Substitutions in a minibinder against a Pseudoalteromonas outer membrane beta-barrel

A methionine, its flexible, greasy side chain projecting from a beta strand, lay within reach of both helices of a 70-residue minibinder. It belonged to the target, an outer membrane beta-barrel protein from an unclassified Pseudoalteromonas. All structures and binding effects described here were computed, and only experiments could confirm them.

Target sequence, possibly one domain of the protein: MINKLALLPLLLISSLSLAQEPTPQWYTGITAGLNHTDSDTLGDPNTKYGIKGGYILNHWLAVESEFILHNNESNRFCDSAEFSNECVTLKQEYYYGFIGLRATKPVGNVFAFTARLGGALANYDSSLTGSESKFNVSGSLGMLWNIGQNSQLTLELQQVDYALANKAHENIISQNLSFTMKF

Starting binder sequence: DDDDIDAMIAFLKINMYLLNKNYKKLIKKLKESGGDDPEIIKSIEEAHNKIMEILDKILEAVIEEKEKKQ

In silico complex, binder last:
């Protein structure tokens, strides 16, 4: 019976070694998107891009964060009044930070539905009207494709609200395509 | 689940529709504003076609997954 007692510690050590081997729990990547809005403030069409990262909590849940910039527009308006060549450059910047949870539901062997729910701090900066920021709930629905062992492609529709100085509320629906790698 | 795969196909098709809608709107806006340099139009078309190819490949992979269940 001495052999059975010696095997138990060895099995525990092997389990700890397996638990310490890298099961990827982090992921990072890039995202790009197209916005769908009727608002003149954000322009139409409008694109966005950014980085994302997350921590996998279990097989269906992760904490995810992303930072997104929109393409900025800079317009120069010149006063046509006589004897004046004054020009004003309107620069508008739109960006947001997001932090929330990502849930996944497997579909077949390599796909999953995704859902995100979290908070977005959306910012609008204008050279003429100043800056505004607002925290809003943001959510998305999408699909994820495991294209490799540690690489994923995600397509999603996301909602983000911006607080705009001249409007109480601006909803943006974005079409996002992301590439992420686990590590 | 068969319903999940069909829903994923529908989700892809909705995204392809939205992408085409945005592309047509962009081209129309450039032509109306006089910003329709042929080189710029060609570059936008090439980018659009590449994204559509990616979505088509994803759709093919999802359909293959559906066929495995039959």
């Amino acid at each position: 019976m001495i052999n059975k007692l010696a095997l138990l510690p060895l099995l525990l050590i092997s389990s700890l070694s397996l638990a310490q081997e890298p099961t990827p729990q982090w992921y990072t990547g890039i995202t790009a998107g197209l916005n769908h809005t009727d608002s003149d403030t954000l322009g139409d069409p409008n694109t966005k891009y950014g980085i994302k990262g997350g921590y996998i909590l279990n097989h269906w849940l992760a904490v995810e964060s992303e930072f997104i910039l929109h393409n900025n527009e800079s317009n120069r308006f010149c006063d046509s009044a006589e004897f004046s060549n004054e020009c004003v450059t309107l620069k508008q910047e739109y960006y947001y930070g997001f932090i929330g949870l990502r849930a996944t539901k497997p579909v077949g062997n390599v796909f999953a539905f995704t859902a995100r729910l979290g908070g977005a701090l959306a910012n609008y900066d204008s050279s003429l009207t100043g800056s505004e920021s607002k925290f809003n709930v943001s959510g998305s629905l999408g699909m994820l494709w495991n294209i490799g062992q540690n690489s994923q492609l995600t397509l999603e529709l996301q909602q983000v609200d911006y607080a705009l100085a001249n409007k109480a509320h601006e909803n943006i629906i974005s079409q996002n395509l992301s590439f992420t790698m686990k590590f | 689940d068969d319903d999940d795969i069909d829903a994923m196909i529908a989700f892809l098709k909705i995204n392809m529709y939205l992408l085409n809608k945005n592309y047509k709107k962009l081209i129309k806006k450039l032509k109306e504003s006089g910003g329709d340099d042929p080189e710029i139009i060609k570059s936008i078309e090439e980018a659009h076609n590449k994204i559509m190819e990616i979505l088509d490949k994803i759709l093919e992979a999802v359909i293959e997954e559906k066929e495995k269940k039959q």

That methionine, target M143, met binder M8, F11 and L12 from helix 1 and I58 from helix 2. Toward one end of the site, helix 2 lay against target F111 and the adjoining loop. Toward the other, helix 1 passed target Q175 and H36. Each mutant was made from the best design so far and compared with it.

The substitution E65->Q was predicted to impair binding. In helix 2, the glutamate had rested against target G108 and F111 and hydrogen-bonded to the backbone of N109. Glutamine kept only the F111 contact, perhaps because a neutral amide accepts a backbone hydrogen bond less strongly than a carboxylate does. E65 stayed.

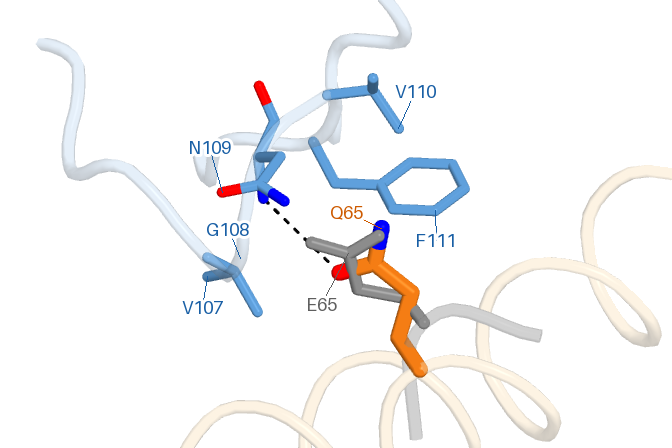
E65->Q beside target G108, N109 and F111, with the old side chain in gray, the new one in orange and target residues in blue. Only one of the repeated predictions is pictured each time, with dashes for its possible hydrogen bonds; the text counts only contacts that most of the models share.

V62->T was predicted to be strongly deleterious. The helix 2 valine had leaned on target F111, whereas the mutant could not be placed reliably on the barrel. Threonine has nearly the shape of valine but trades a methyl for a hydroxyl, so polarity beside the aromatic ring was the likely problem.

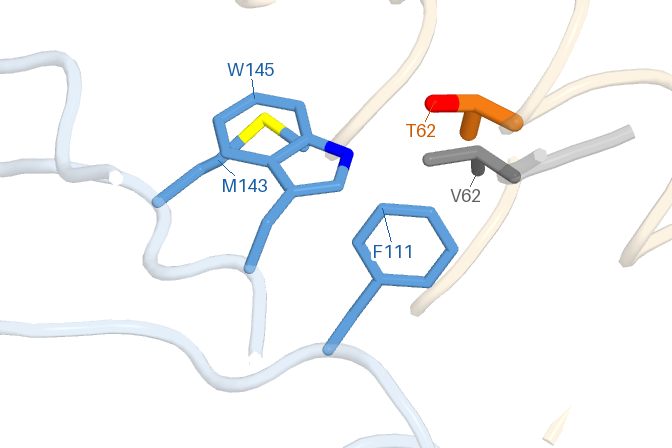
V62->T with target F111, M143 and W145.

The mutant F11->Q + L18->D + A61->Q + K68->R was predicted to bind far worse, and it yielded no trustworthy arrangement on the target. Binder F11 had covered target L141 to M143 and L155 to L157. L18 had touched target H36 and Q175, A61 had touched F111 and W145, and K68 had lacked a regular partner. Making nonpolar interface residues polar probably did the damage, though no single substitution could be blamed. The starting design stood.

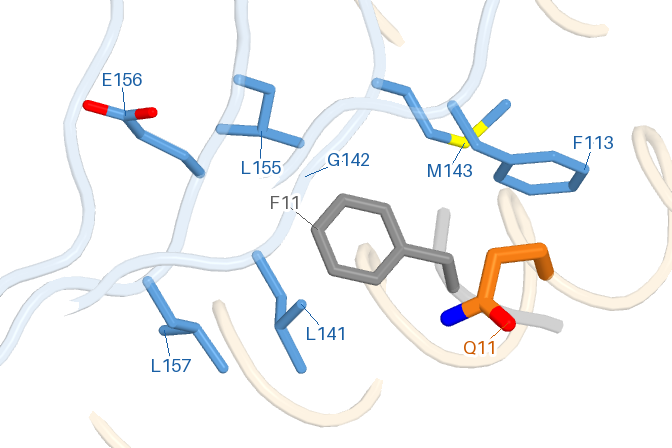
F11->Q among target L141, G142, M143, L155 and L157.

N20->L was predicted to be beneficial. Neither side chain at this helix 1 position made lasting contact with the target, so the contacts did not explain the gain. Leucine favors a helix more than asparagine does and may have steadied the binder itself. This mutant became the best design so far.

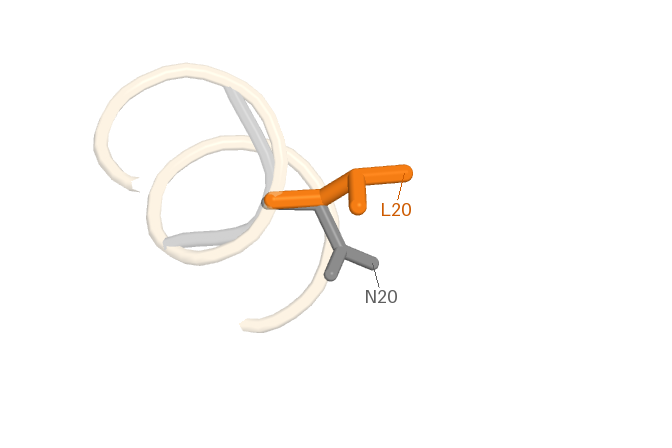
N20->L, with the old binder laid onto the new pose and no target residue near enough to draw.

For N22->F, the predicted effect was neutral. Asparagine in helix 1 had touched only target H36, while the larger ring also reached L34 and P45. Covering more of the target brought no evident advantage here, and the substitution was not kept.

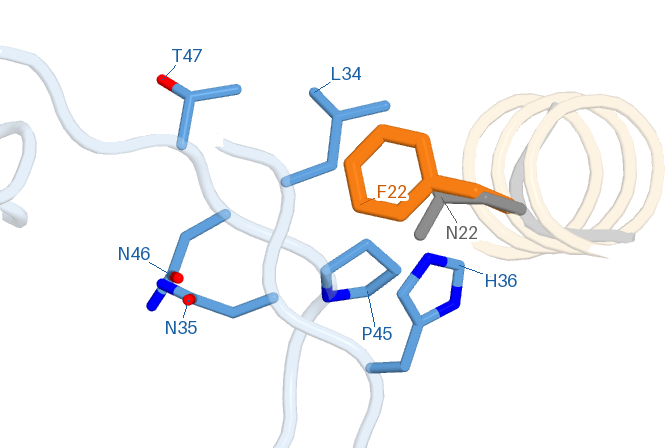
N22->F near target L34, H36 and P45.

I58->M was predicted to improve binding. The helix 2 isoleucine had contacted target M143, W145 and L153. Methionine kept W145 and L153 but exchanged M143 for L155, and binder A61 gained contact with target F111. An unbranched, flexible side chain may have let the helix settle more comfortably on these hydrophobic strands. M58 was carried forward alongside L20.

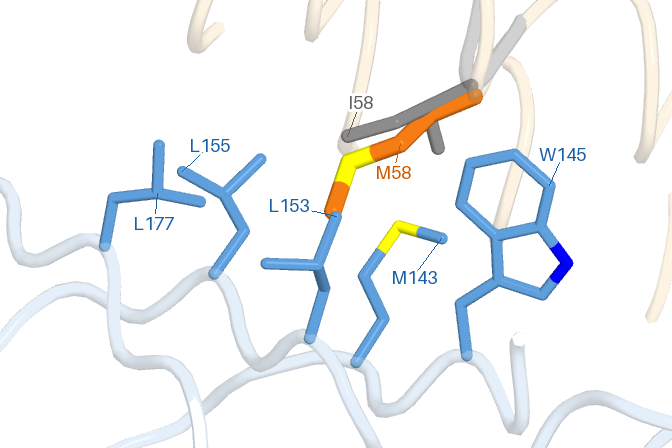
I58->M against target M143, W145, L153 and L155.

K21->R was predicted to leave binding essentially unchanged. The lysine, in helix 1, had no consistent partner on the target, and arginine only grazed target H36. Swapping one positive side chain for another at the rim apparently mattered little, and K21 remained.

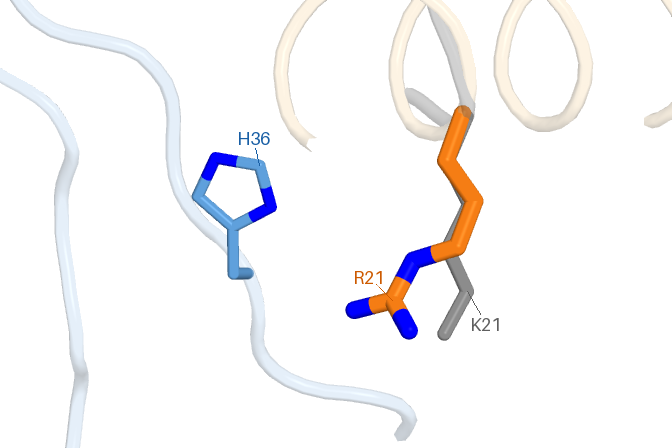
K21->R next to target H36.

Together, N15->E + N22->H + L26->V + A61->P were predicted to impair binding severely. Binder E15 preserved the hydrogen bonds to target Q175, H22 left target H36 for L34 and the backbone of N46, and position 26 stayed off the interface. In helix 2, P61 held target F111 but lost W145, I54 lost target L177, and E65 let go of the G108 and N109 loop. Proline may have distorted that helix, and a charge beside target L155 and L157 may also have been costly. All four were discarded.

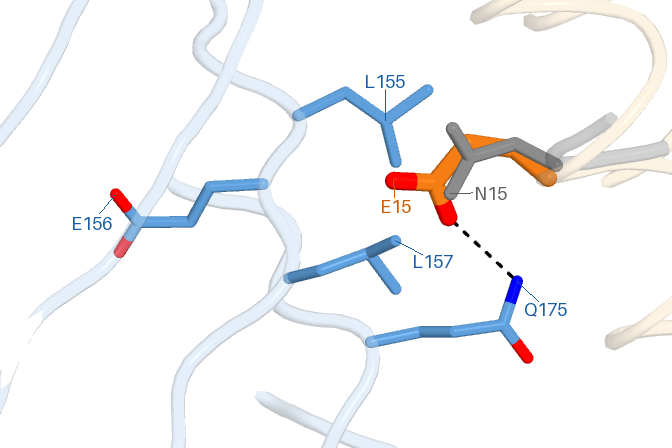
N15->E with target L155, L157 and Q175.

V62->A was predicted to be neutral. Alanine still reached target F111, although binder F11 lost target L141 and binder M58 lost target L155. Set beside the threonine result, this suggested that position 62 tolerated a smaller side chain more readily than a polar one. The valine was retained.

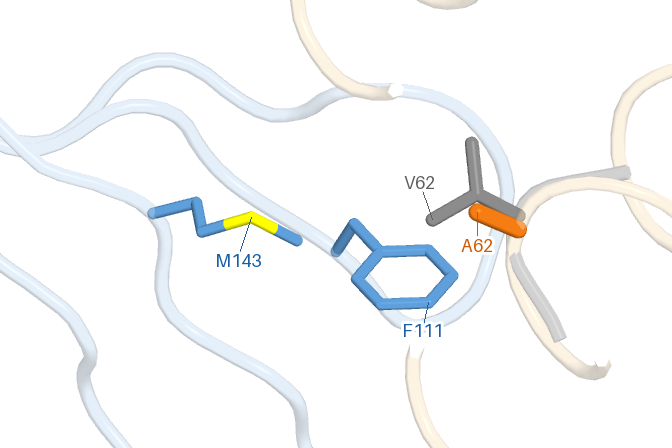
V62->A beside target F111 and M143.

The mutant I5->Y + N22->F + A61->E + E65->Q was predicted to bind better. Binder Y5 settled onto target V107, which isoleucine had only brushed, and F22 spread from target H36 across L34, P45, N46 and T47. Nearby, binder L18 gained target H36 and binder K29 gained target P45. In helix 2, E61 kept target F111 and W145, while Q65 traded G108 and the N109 hydrogen bond for V110 and F111.

On earlier backgrounds, N22->F alone had been predicted neutral and E65->Q deleterious. The gain could therefore have come from the other substitutions or from the combination. All four entered the best design so far.

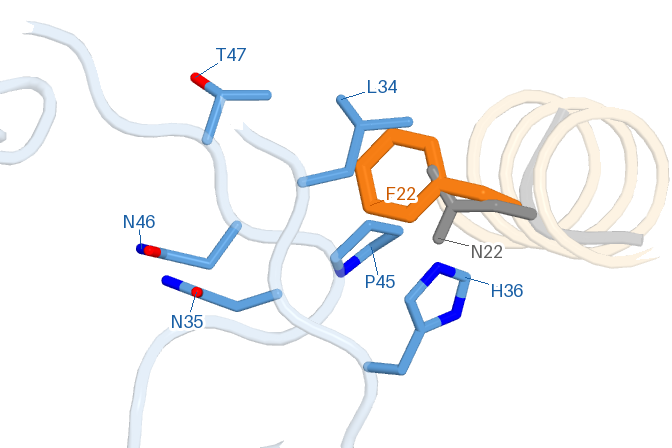
N22->F among target L34, H36, P45, N46 and T47.

D4->N + L18->N + K29->P + Q65->R was predicted to be deleterious. Binder N4 stayed against target V107 and F113 but, being uncharged, lost the salt bridge to K105. Where L18 had rested on target H36 and L157, asparagine merely skimmed H36 and Q175. P29 lost target P45, whereas R65 kept V110 and F111. Any of the helix 1 losses could have contributed, and the mutant was set aside.

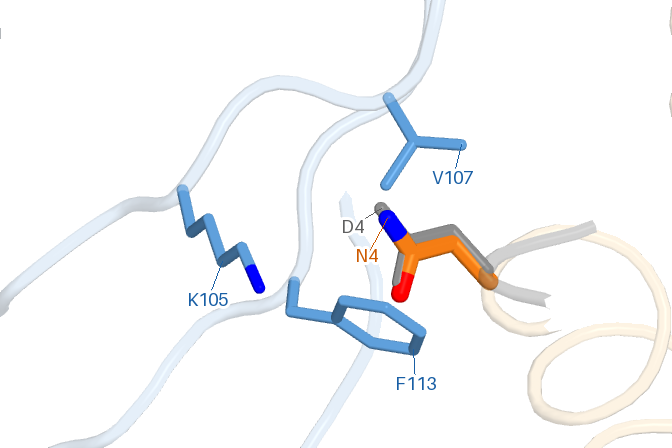
D4->N near target K105, V107 and F113.

With N15->R, the design was predicted to bind much worse. The helix 1 asparagine had touched target L155 and held Q175 through hydrogen bonds, including one involving backbone. Arginine lost that one, though it still bonded to Q175 and reached target L157 and the backbone of E156. Meanwhile binder F11, L18 and F22 lost target E156, H36 and N46, respectively. The long, charged side chain seemed to disturb its neighbors along the helix, and N15 stayed.

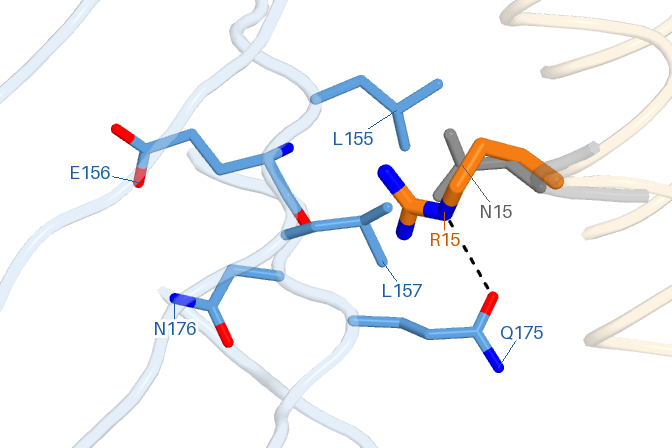
N15->R with target L155, E156, L157 and Q175.

L12->V made no appreciable difference to predicted binding. Both side chains met target M143 from helix 1, so the smaller hydrophobic residue appeared sufficient for that contact. The best design so far kept its leucine.

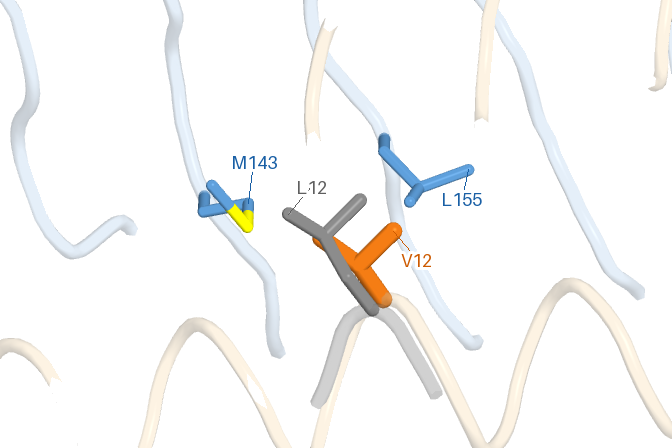
L12->V beside target M143 and L155.

The combination Y5->L + F22->S + M58->I + Q65->M was predicted to be highly deleterious. Binder L5 still touched target V107, but S22 offered only a hydrogen bond to H36 in place of the ring's broad coverage. I58 kept target W145 and gained F111 while losing M143 and L155, and M65 lost V110. Binder N15 shifted its packing from target Q175 to L157, L18 lost L157, and K25 no longer lay against target D44. Removing the ring and undoing the earlier gain at position 58 were both plausible causes. None of these substitutions was kept.

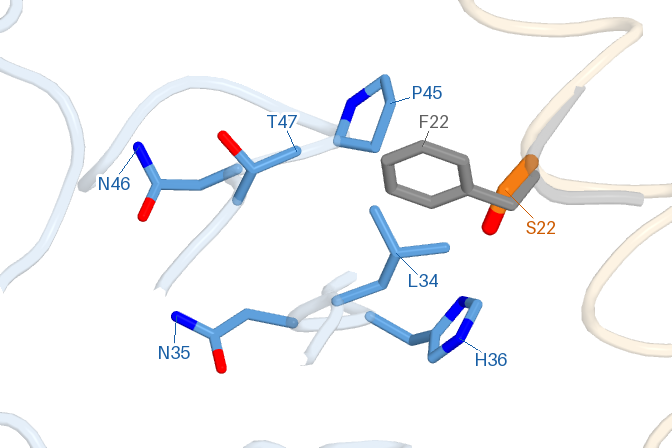
F22->S near target L34, H36, P45, N46 and T47.

Y5->F + L12->F + L26->R + M58->K was predicted to impair binding greatly. Binder F5 retained target V107, F12 moved from M143 to L155, and R26 lost P45. K58 kept only target W145, so both positions 12 and 58 had left M143. Binder F22, K25 and I54 also lost packing against target T47, D44 and L177, respectively, and a new salt bridge from binder K29 to D44 did not compensate. A lysine charge on hydrophobic strands was a reasonable suspect, though it was never tested alone. The mutant was dropped.

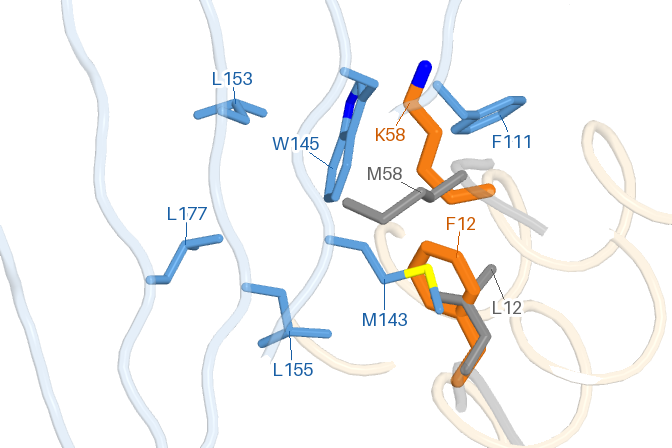
M58->K and L12->F with target M143, W145, L153 and L155.

The mutant L12->S + L18->T + E61->L + V62->K was predicted to bind far worse and was not retained. No dependable bound structure emerged, so only the old contacts offered clues. Binder L12 had met target M143, L18 had met H36 and L157, E61 had met F111 and W145, and V62 had met F111. Polar side chains at positions 12, 18 and 62 probably cost more than a leucine at 61 could repay.

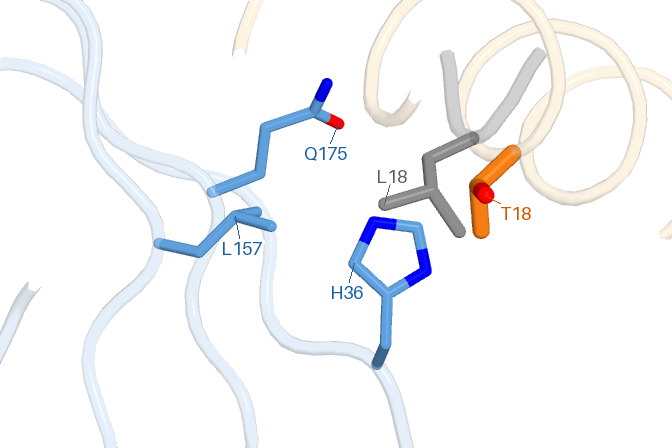
L18->T near target H36, L157 and Q175, with the mutant laid onto the earlier design's pose.

M8->Y was predicted to impair binding sharply. From helix 1, tyrosine kept all of methionine's target partners, V107, F111, A112, F113 and M143, and added a hydrogen bond to the backbone of L144. However, binder F11 lost target L155 and E156, and N15 moved its packing from target Q175 to L157. The rigid, bulky ring may have nudged the helix out of its seat, so that a local gain cost contacts farther along. M8 remained.

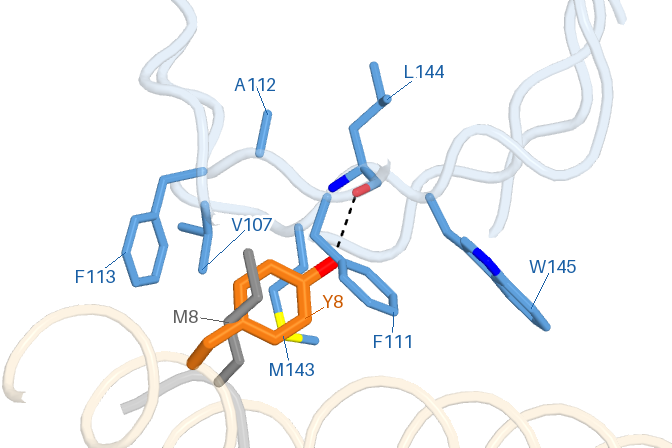
M8->Y among target V107, F111, F113, M143 and L144.

The best design overall carried I5->Y + N20->L + N22->F + I58->M + A61->E + E65->Q. It was predicted to bind far better than the starting design, with a confidently modelled interface.

Final binder sequence: DDDDYDAMIAFLKINMYLLLKFYKKLIKKLKESGGDDPEIIKSIEEAHNKIMEILDKMLEEVIEQKEKKQ

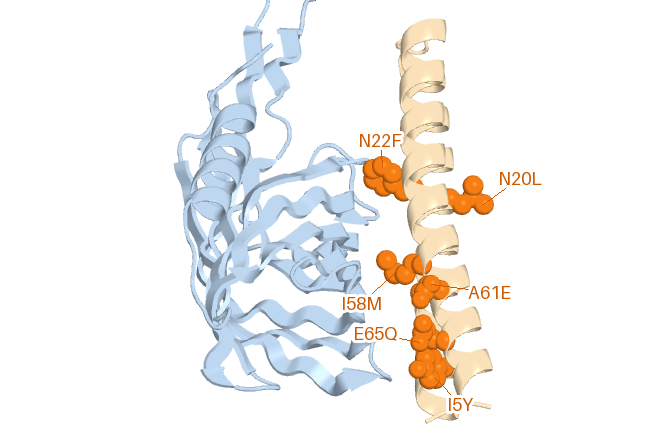
The whole final complex, with the target in pale blue, the binder in pale orange and side chains that differ from the start as orange spheres.

The predictions favored a binder that laid a hydrophobic face across target F111, F113, M143, W145, L155 and L157. On the binder, that meant flexible methionines at 8 and 58, phenylalanine at 11, leucine or valine at 12, leucine at 18, and valine or alanine at 62. Binder N15 supplied compact, neutral hydrogen bonding to target Q175, and D4 paired with target K105. At the ends of the site, binder Y5 on target V107 and F22 around H36 and P45 were favored as part of a set with E61 and Q65, while L20 helped from outside the interface. The evidence for positions 4, 5, 11, 18 and 61 came only from combined substitutions and was less certain.

The predictions disfavored tyrosine at 8, long charged side chains at 15 and polarity at 62. More tentatively, they argued against prolines within the helices and polar replacements at 11, 12, 18 and 58. They favored side chains that fitted the barrel while leaving their neighbors seated, since an extra contact did not by itself improve predicted binding.